# Mutating a minibinder against a RelE/StbE family toxin

The target is a type II toxin-antitoxin system mRNA interferase toxin of the RelE/StbE family, from the Microgenomates group.

Target sequence: MIRIKRAGEFDQLLDVIAKNDLEMFDLVNAKIKLFKKNPNDTRLDNHPLKRRMRGKWAFSITEDIRIVYIWQGEKRVRFLNIGPHSKVYSRAD

Starting minibinder: MAVDFSDPTQANDFYRRLLARVERRIADRGDDGSSSSAAQELYEFTLRLYEQNKGRQAAYDVLIRILLALMDDEVDLAELLRRARERFQ

Backbone model:
């Protein structure tokens, strides 16, 4: 099972999500649990990112909301960012 | 739905909803008796924070942090609670 570490900014974003939409927070937790069991589950649309975000990966919480992360070993990841597609990708440059 | 934290009823409802989620996650770990004690300790601690002037945010932060930590099936709940208490002394 994959071990997850989280950046401080990621946890701040989760705090905001929980306070604004606790049901979205529940969904985020469910998708992370799914990711830990099988990152290749097709519901996640997990994929490597390209260009200026090369070396990073993303998977979907909803059609619009993504988690951006990096691999730090065979079964270790670090979650970096969460939010709408336009926000999480536009700041990688 | 967005919570209006200036409304005491909504703020208290939000606290109760967070607490219920934590209690459920602790119960789902399948512990025999120590998880009931840990859940009670967490309730008493976060209620004390929640009732303090300007302490509602600390109670929310503790509960959210614990929910995030409980995504790790191997986390030591007693250690998690100890660290939370040290941070908010």
């Amino acid at each position: 099972m994959i071990r997850i570490k989280r950046a401080g900014e990621f946890d701040q974003l989760l705090d905001v999500i929980a306070k604004n939409d606790l049901e979205m927070f529940d969904l985020v937790n469910a998708k992370i649990k799914l990711f830990k069991k099988n990152p290749n589950d097709t519901r996640l649309d997990n994929h490597p990112l390209k260009r200026r975000m090369r070396g990073k990966w993303a998977f979907s919480i909803t059609e619009d909301i993504r988690i951006v992360y990096i691999w730090q070993g065979e079964k270790r990841v670090r979650f970096l960012n969460i939010g709408p597609h336009s926000k999480v990708y536009s700041r990688a440059d | 739905m967005a919570v209006d934290f200036s409304d005491p009823t909504q703020a208290n409802d939000f606290y109760r909803r967070l607490l219920a989620r934590v209690e459920r996650r602790i119960a789902d770990r399948g512990d025999d008796g120590s998880s009931s004690s840990a859940a009670q300790e967490l309730y008493e601690f976060t209620l004390r924070l929640y009732e303090q002037n300007k302490g509602r945010q600390a109670a929310y932060d503790v509960l959210i942090r614990i929910l995030l930590a409980l995504m790790d099936d191997e986390v030591d709940l007693a250690e998690l609670l100890r660290r939370a208490r040290e941070r908010f002394q």

Every structure and outcome here is a computed prediction, and none has been measured.

## Trial 1: M1L/A2S

The starting design serves as the current lead. In its opening loop, M1 grazes target N20 and D21, and A2 forms a backbone hydrogen bond with N20. Which way does predicted affinity move with M1L/A2S?

Result: It stays about level, so the lead is unchanged. Both new residues only brush target N20, which suggests that the hydrogen bond contributes little.

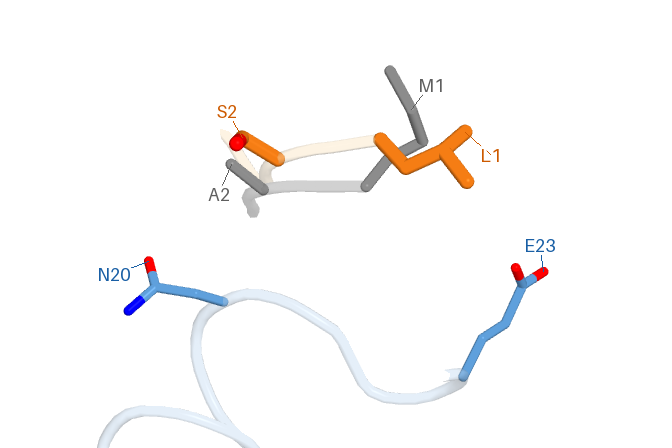
M1L/A2S near target N20 and E23, with old side chains gray, new ones orange and target residues blue. Dashes in these pictures mark polar contacts in a single prediction; the description keeps to bonds found in a majority of the models.

## Trial 2: R21M/D61R

Binder R21, in helix 1, packs against target L22 and D26 and forms a salt bridge with D26. Binder D61, in helix 3, pairs with target K19 but lies near the like-charged D15. Is predicted binding worse or better with R21M/D61R?

Result: Much worse, and the pair is discarded. No reliable complex emerges. Methionine cannot pair with target D26, and arginine may repel K19, so either mutation could be responsible.

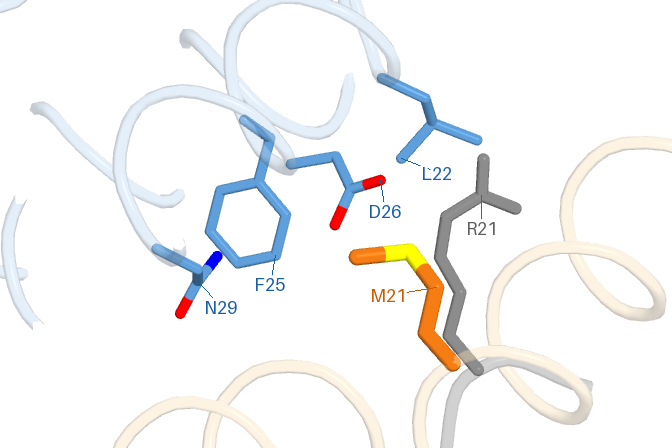
R21M with target L22, F25, D26 and N29.

## Trial 3: A2G/R17Q

Binder A2 hydrogen-bonds to target N20, and R17, in helix 1, rests against target L22. Does A2G/R17Q lose or gain predicted affinity relative to the current lead?

Result: Neither, to any clear degree, so the lead stands. G2 only skims target N20, while Q17 still meets L22. That contact probably relies on the side chain's carbon stem more than its charge.

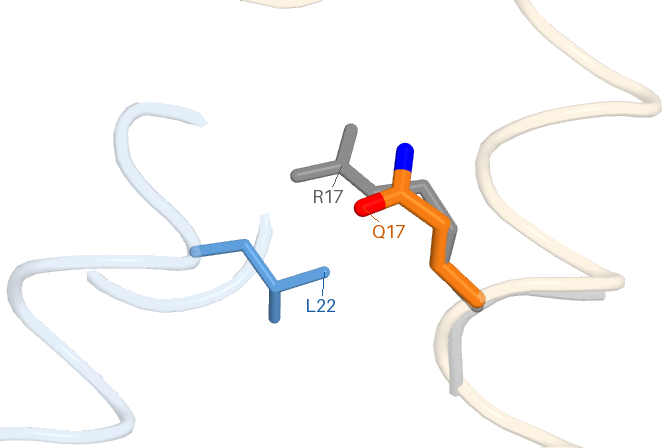
R17Q beside target L22.

## Trial 4: R17E/Q57E

Binder R17 lies against target L22, and Q57, in helix 3, just reaches target K19. Is R17E/Q57E likely to strengthen binding?

Result: No, it is predicted to be about neutral and is not kept. E17 still packs against target L22, again suggesting that charge matters little there, and E57 finds no lasting partner. The binder shifts: its L68 and M71 gain packing on target A18 and F25, while its I64 and L67 lose it.

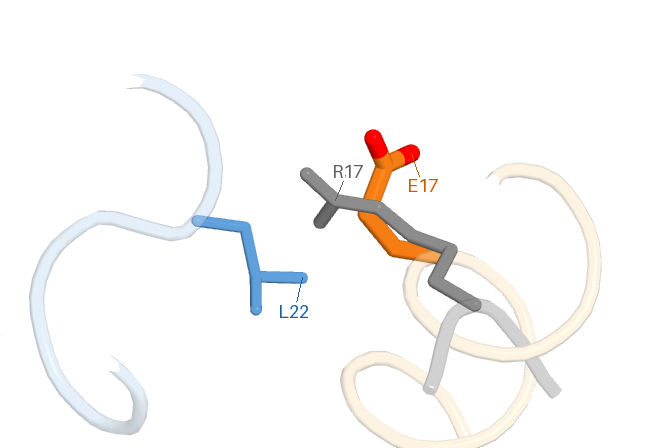
R17E beside target L22.

## Trial 5: R25D/M71T

Binder R25, in helix 1, brushes target N29. Binder M71, in helix 3, packs against target I32 and hydrogen-bonds through its backbone to K36. Is complex formation predicted to be favoured or disfavoured by R25D/M71T?

Result: Strongly disfavoured, and the lead stays. The binder has no dependable placement. Threonine's hydroxyl may suit the nonpolar target I32 poorly, or the new aspartate may repel target D26.

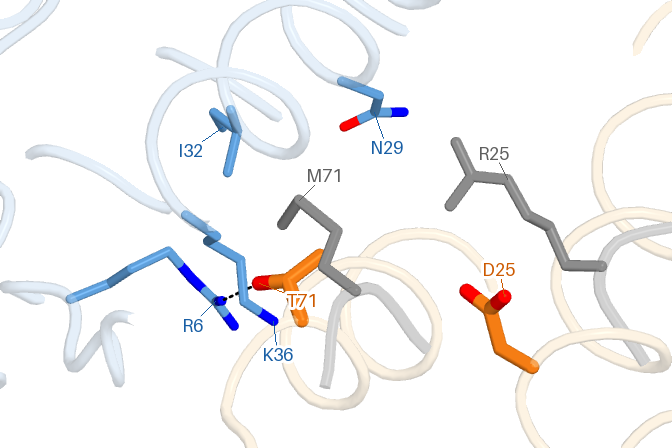
M71T and R25D with target R6, N29, I32 and K36.

## Trial 6: R21L/D73A

Binder R21 contacts target L22 and pairs with D26, while D73, in a loop, grazes target M1 and K36. In which direction does R21L/D73A move predicted affinity?

Result: Downward, so it is dropped. L21 keeps the packing on target L22 but loses D26, and A73 only skims K36. Binder R25 takes over the salt bridge to D26, apparently without making up the loss, though binder M71 also leaves target I32.

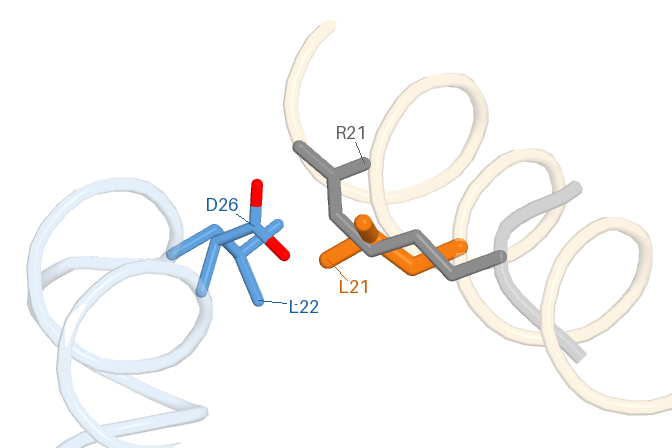
R21L with target L22 and D26.

## Trial 7: F14Y/L68N

Binder F14, in helix 1, packs against target A18, K19 and L22. Binder L68, in helix 3, meets target L14 and F25. Does F14Y/L68N make modelled binding better or worse?

Result: Far worse, and the lead is retained. No convincing binding mode appears. Both mutations bring polar groups onto a largely hydrophobic surface, where shedding water is probably costly.

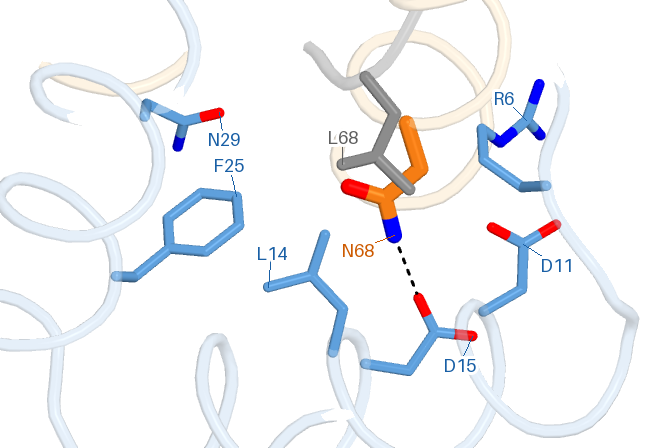
L68N with target R6, D11, L14, D15, F25 and N29.

## Trial 8: F14L/L68A

The same binder residues change again: F14, which covers target A18, K19 and L22, and L68, which covers target L14 and F25. Is F14L/L68A predicted to gain or lose affinity?

Result: It loses affinity and is set aside. The leucine at binder position 14 hardly reaches target L22, and A68 trades its packing for a backbone hydrogen bond to target R6. Binder R65 gains a salt bridge with target D15, but the smaller side chains probably leave too much hydrophobic surface uncovered.

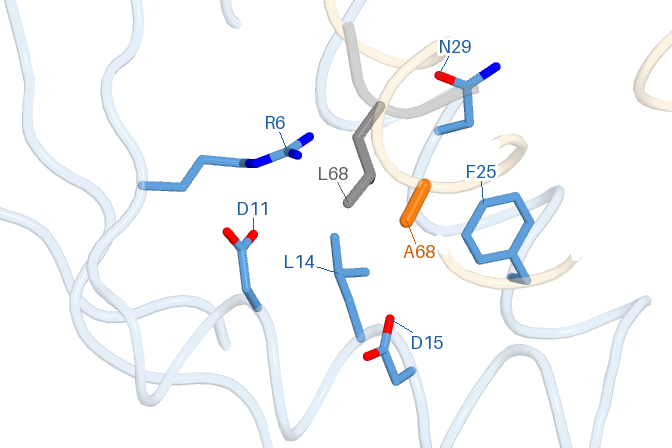
L68A with target R6, D11, L14, D15, F25 and N29.

## Trial 9: A69Q/M71V

In binder helix 3, A69 grazes target R6, while M71 packs against target I32 and makes a backbone hydrogen bond to K36. Is A69Q/M71V expected to strengthen binding?

Result: Yes, it is predicted to, and it becomes the current lead. Q69 still only brushes target R6, but V71 nestles against N29, I32 and K33. Binder D73 gains a salt bridge with target K33, although binder D61 loses its pairing with K19. A compact, nonpolar valine may sit more snugly on this target helix, but neither mutation is tested alone.

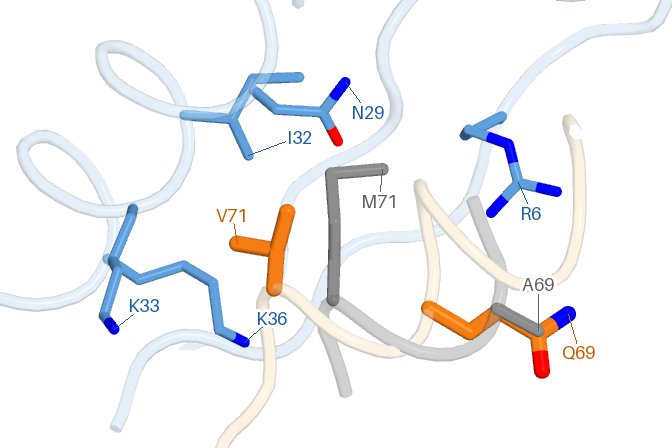
M71V and A69Q with target R6, N29, I32, K33 and K36.

## Trial 10: M1L/D61E/D73G

In the current lead, M1 skims target K19 and N20, D61 lies near target D15, and D73 pairs with target K33. Does M1L/D61E/D73G favour or disfavour the modelled complex?

Result: It heavily disfavours it and is not adopted. The binding position becomes uncertain. M1L was tolerated earlier, so the likelier causes are glycine removing the bridge to target K33 or the longer glutamate approaching the acidic D15.

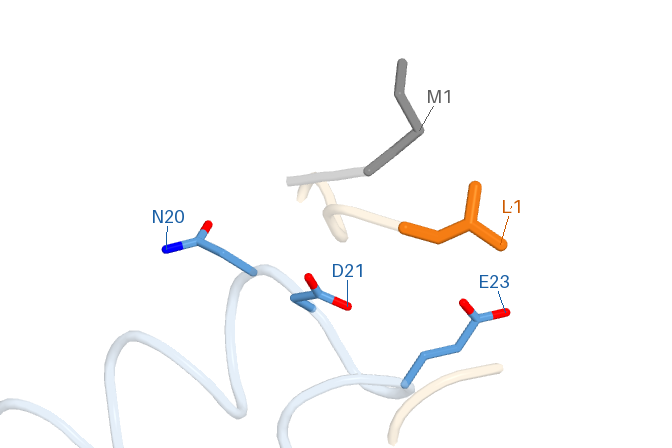
M1L near target N20, D21 and E23.

## Trial 11: I64Y/R65Y

In binder helix 3, I64 packs against target A18 and F25, and R65 sits near the like-charged target R6. Where does predicted affinity go with I64Y/R65Y?

Result: Sharply down, so the lead holds. No trustworthy complex is found. Any relief of charge repulsion may be outweighed by crowding a bulky, polar-tipped ring into the space that isoleucine fills.

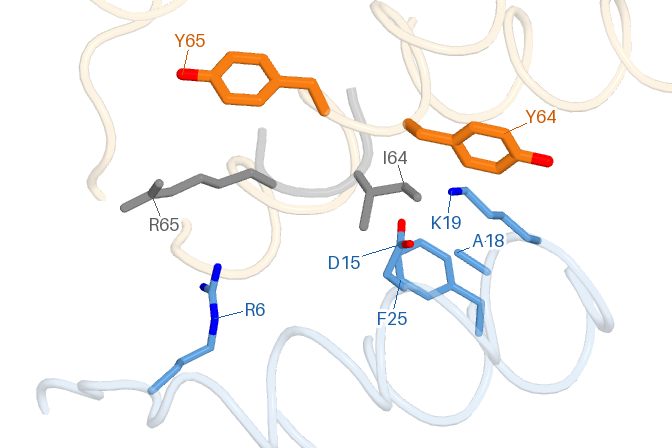
I64Y and R65Y with target R6, D15, A18, K19 and F25.

## Trial 12: M1Y/R17W/L18R

Binder M1 brushes target K19 and N20. In helix 1, R17 packs against target L22, which binder L18 only grazes. Is predicted binding worse or better with M1Y/R17W/L18R?

Result: Much worse, and all are discarded. The binder cannot be placed reliably. Tryptophan may crowd target L22, or arginine at position 18 may bring a charge into hydrophobic surroundings.

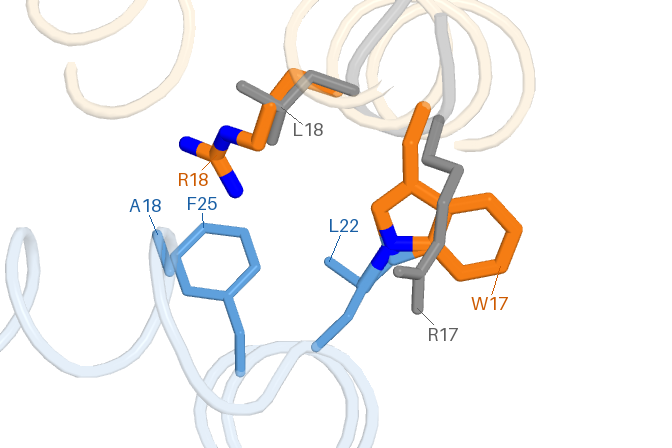
L18R and R17W with target A18, L22 and F25.

## Trial 13: R17L/L18M

Binder R17 rests on target L22, with binder L18 at the fringe of that contact. Does R17L/L18M lose or gain predicted affinity against the current lead?

Result: It loses a great deal, and the lead stays. No credible complex forms, which the contacts do not explain, since both new side chains should suit a leucine. Binder L18 may help support the fold.

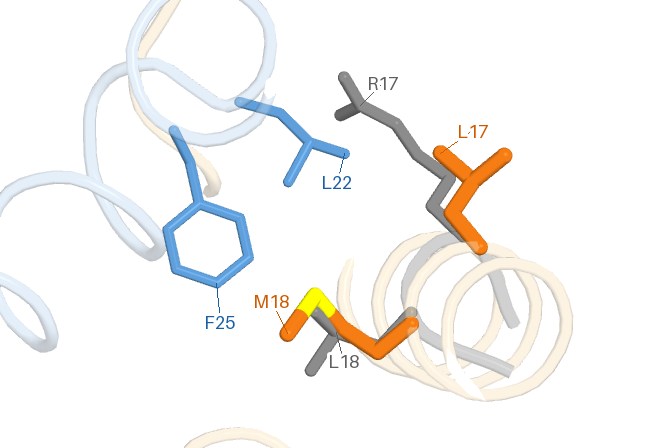
R17L and L18M with target L22 and F25.

## Trial 14: F14A/R21K/Q69H

Binder F14 covers target A18, K19 and L22, R21 pairs with target D26, and Q69 skims target R6. Is F14A/R21K/Q69H likely to strengthen binding?

Result: No, it is predicted to weaken it greatly and is dropped. No binding mode is well defined. Lysine keeps the charge, so losing the phenyl ring is the leading suspect, though lysine may also pair less well with target D26.

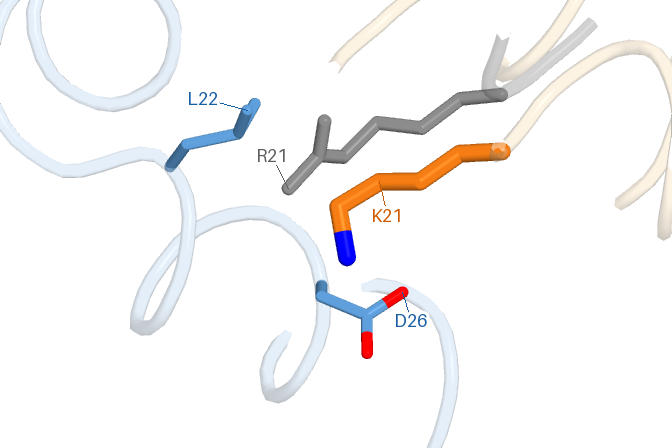
R21K with target L22 and D26.

## Trial 15: N12D/E44D/F45Y

Binder N12, in helix 1, and E44 and F45, in helix 2, make no lasting contact with the target. Is complex formation predicted to be favoured or disfavoured by N12D/E44D/F45Y?

Result: Favoured, and this variant becomes the current lead. The new residues also stay clear of the target, but binder D61 regains its salt bridge with target K19. Direct contacts cannot explain the gain, which may come from a subtle adjustment of the binder's helices.

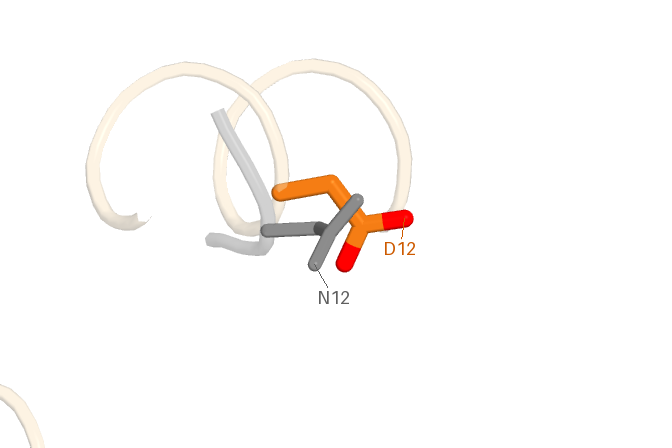
N12D, with no target residue close enough to be drawn.

## Trial 16: D73P/A78N

Binder D73 pairs with target K33, while A78, in helix 4, has no steady target partner. Which way does D73P/A78N move predicted affinity?

Result: Downward, so it is not kept. P73 packs against target M1 but cannot form the salt bridge, a plausible reason for the decline. New links from binder D72 to target K36 and from binder V3 to target K19 apparently do not compensate.

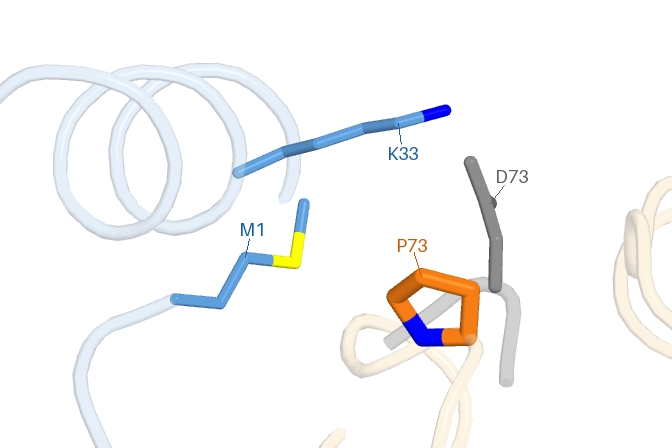
D73P with target M1 and K33.

## Trial 17: T9A/R17Q/I64S

Binder T9, in helix 1, makes no lasting target contact. Binder R17 meets target L22, and I64 packs against target A18, K19 and F25. Is modelled binding better or worse with T9A/R17Q/I64S?

Result: Far worse, and the lead is unchanged. The complex cannot be modelled reliably. R17Q was tolerated earlier, so suspicion falls on the small, polar serine, which would leave a gap against the target's hydrophobic surface.

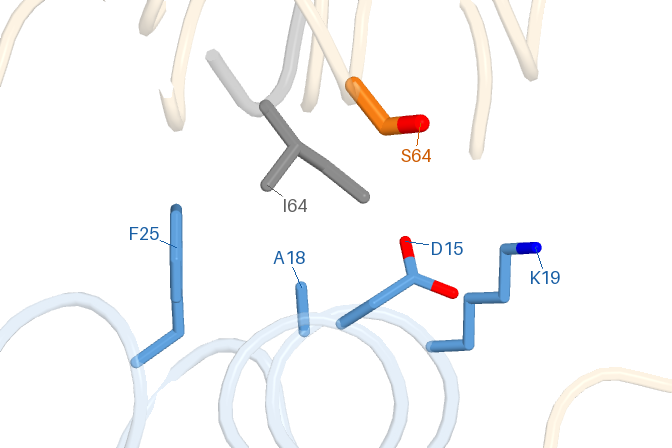
I64S with target D15, A18, K19 and F25.

## Trial 18: R17I/L18M/L68R

Binder R17 packs against target L22, L18 grazes it, and L68 lies against target R6 and L14. Does R17I/L18M/L68R gain or lose predicted affinity?

Result: It loses heavily and is discarded. No dependable placement emerges. Arginine at position 68 would put a positive charge beside target R6 and the nonpolar L14, although L18M also appeared in an earlier large loss.

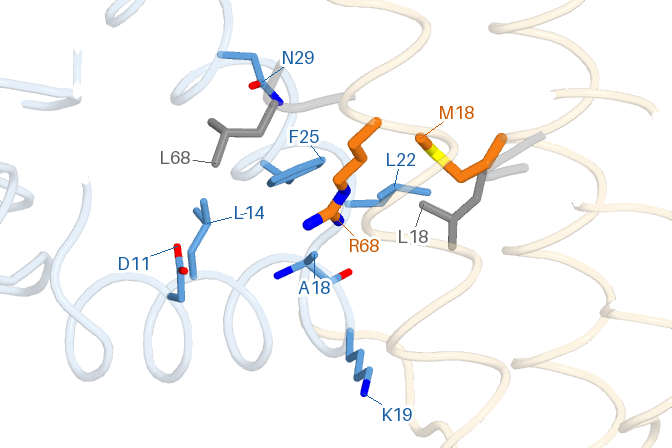
L68R and L18M, overlaid on the current lead's pose, with target residues including L14, L22 and F25.

## The final design

The best design carries N12D/E44D/F45Y/A69Q/M71V, from trials 9 and 15. It is predicted to bind far better than the start, with a confidently modelled interface.

Final sequence: MAVDFSDPTQADDFYRRLLARVERRIADRGDDGSSSSAAQELYDYTLRLYEQNKGRQAAYDVLIRILLQLVDDEVDLAELLRRARERFQ

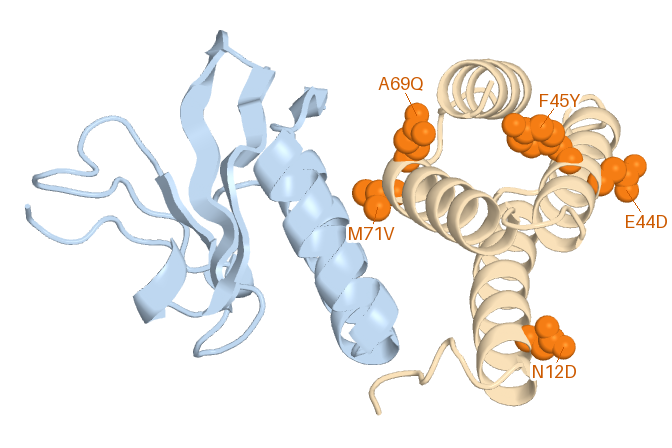
The final complex, with the target pale blue, the binder pale orange and the side chains that differ from the start as orange spheres.

## What this target wants from a binder

The predictions favour hydrophobic packing from binder helices 1 and 3 onto the target's helical face. Binder F14 covers target A18, K19 and L22, I64 and L67 meet F25, L68 reaches L14, and a compact V71 sits against N29, I32 and K33. Around these, they favour complementary charges: binder R21 with target D26, D73 with K33, D61 with K19 and R65 with D15.

Binder position 17 accepts arginine, glutamine or glutamate, and the first two positions tolerate modest changes. The predictions argue against smaller or more polar side chains at 14, 64 and 68, and against replacing L18, R21 or D73. Because mutations always come in groups, each position's role remains an inference.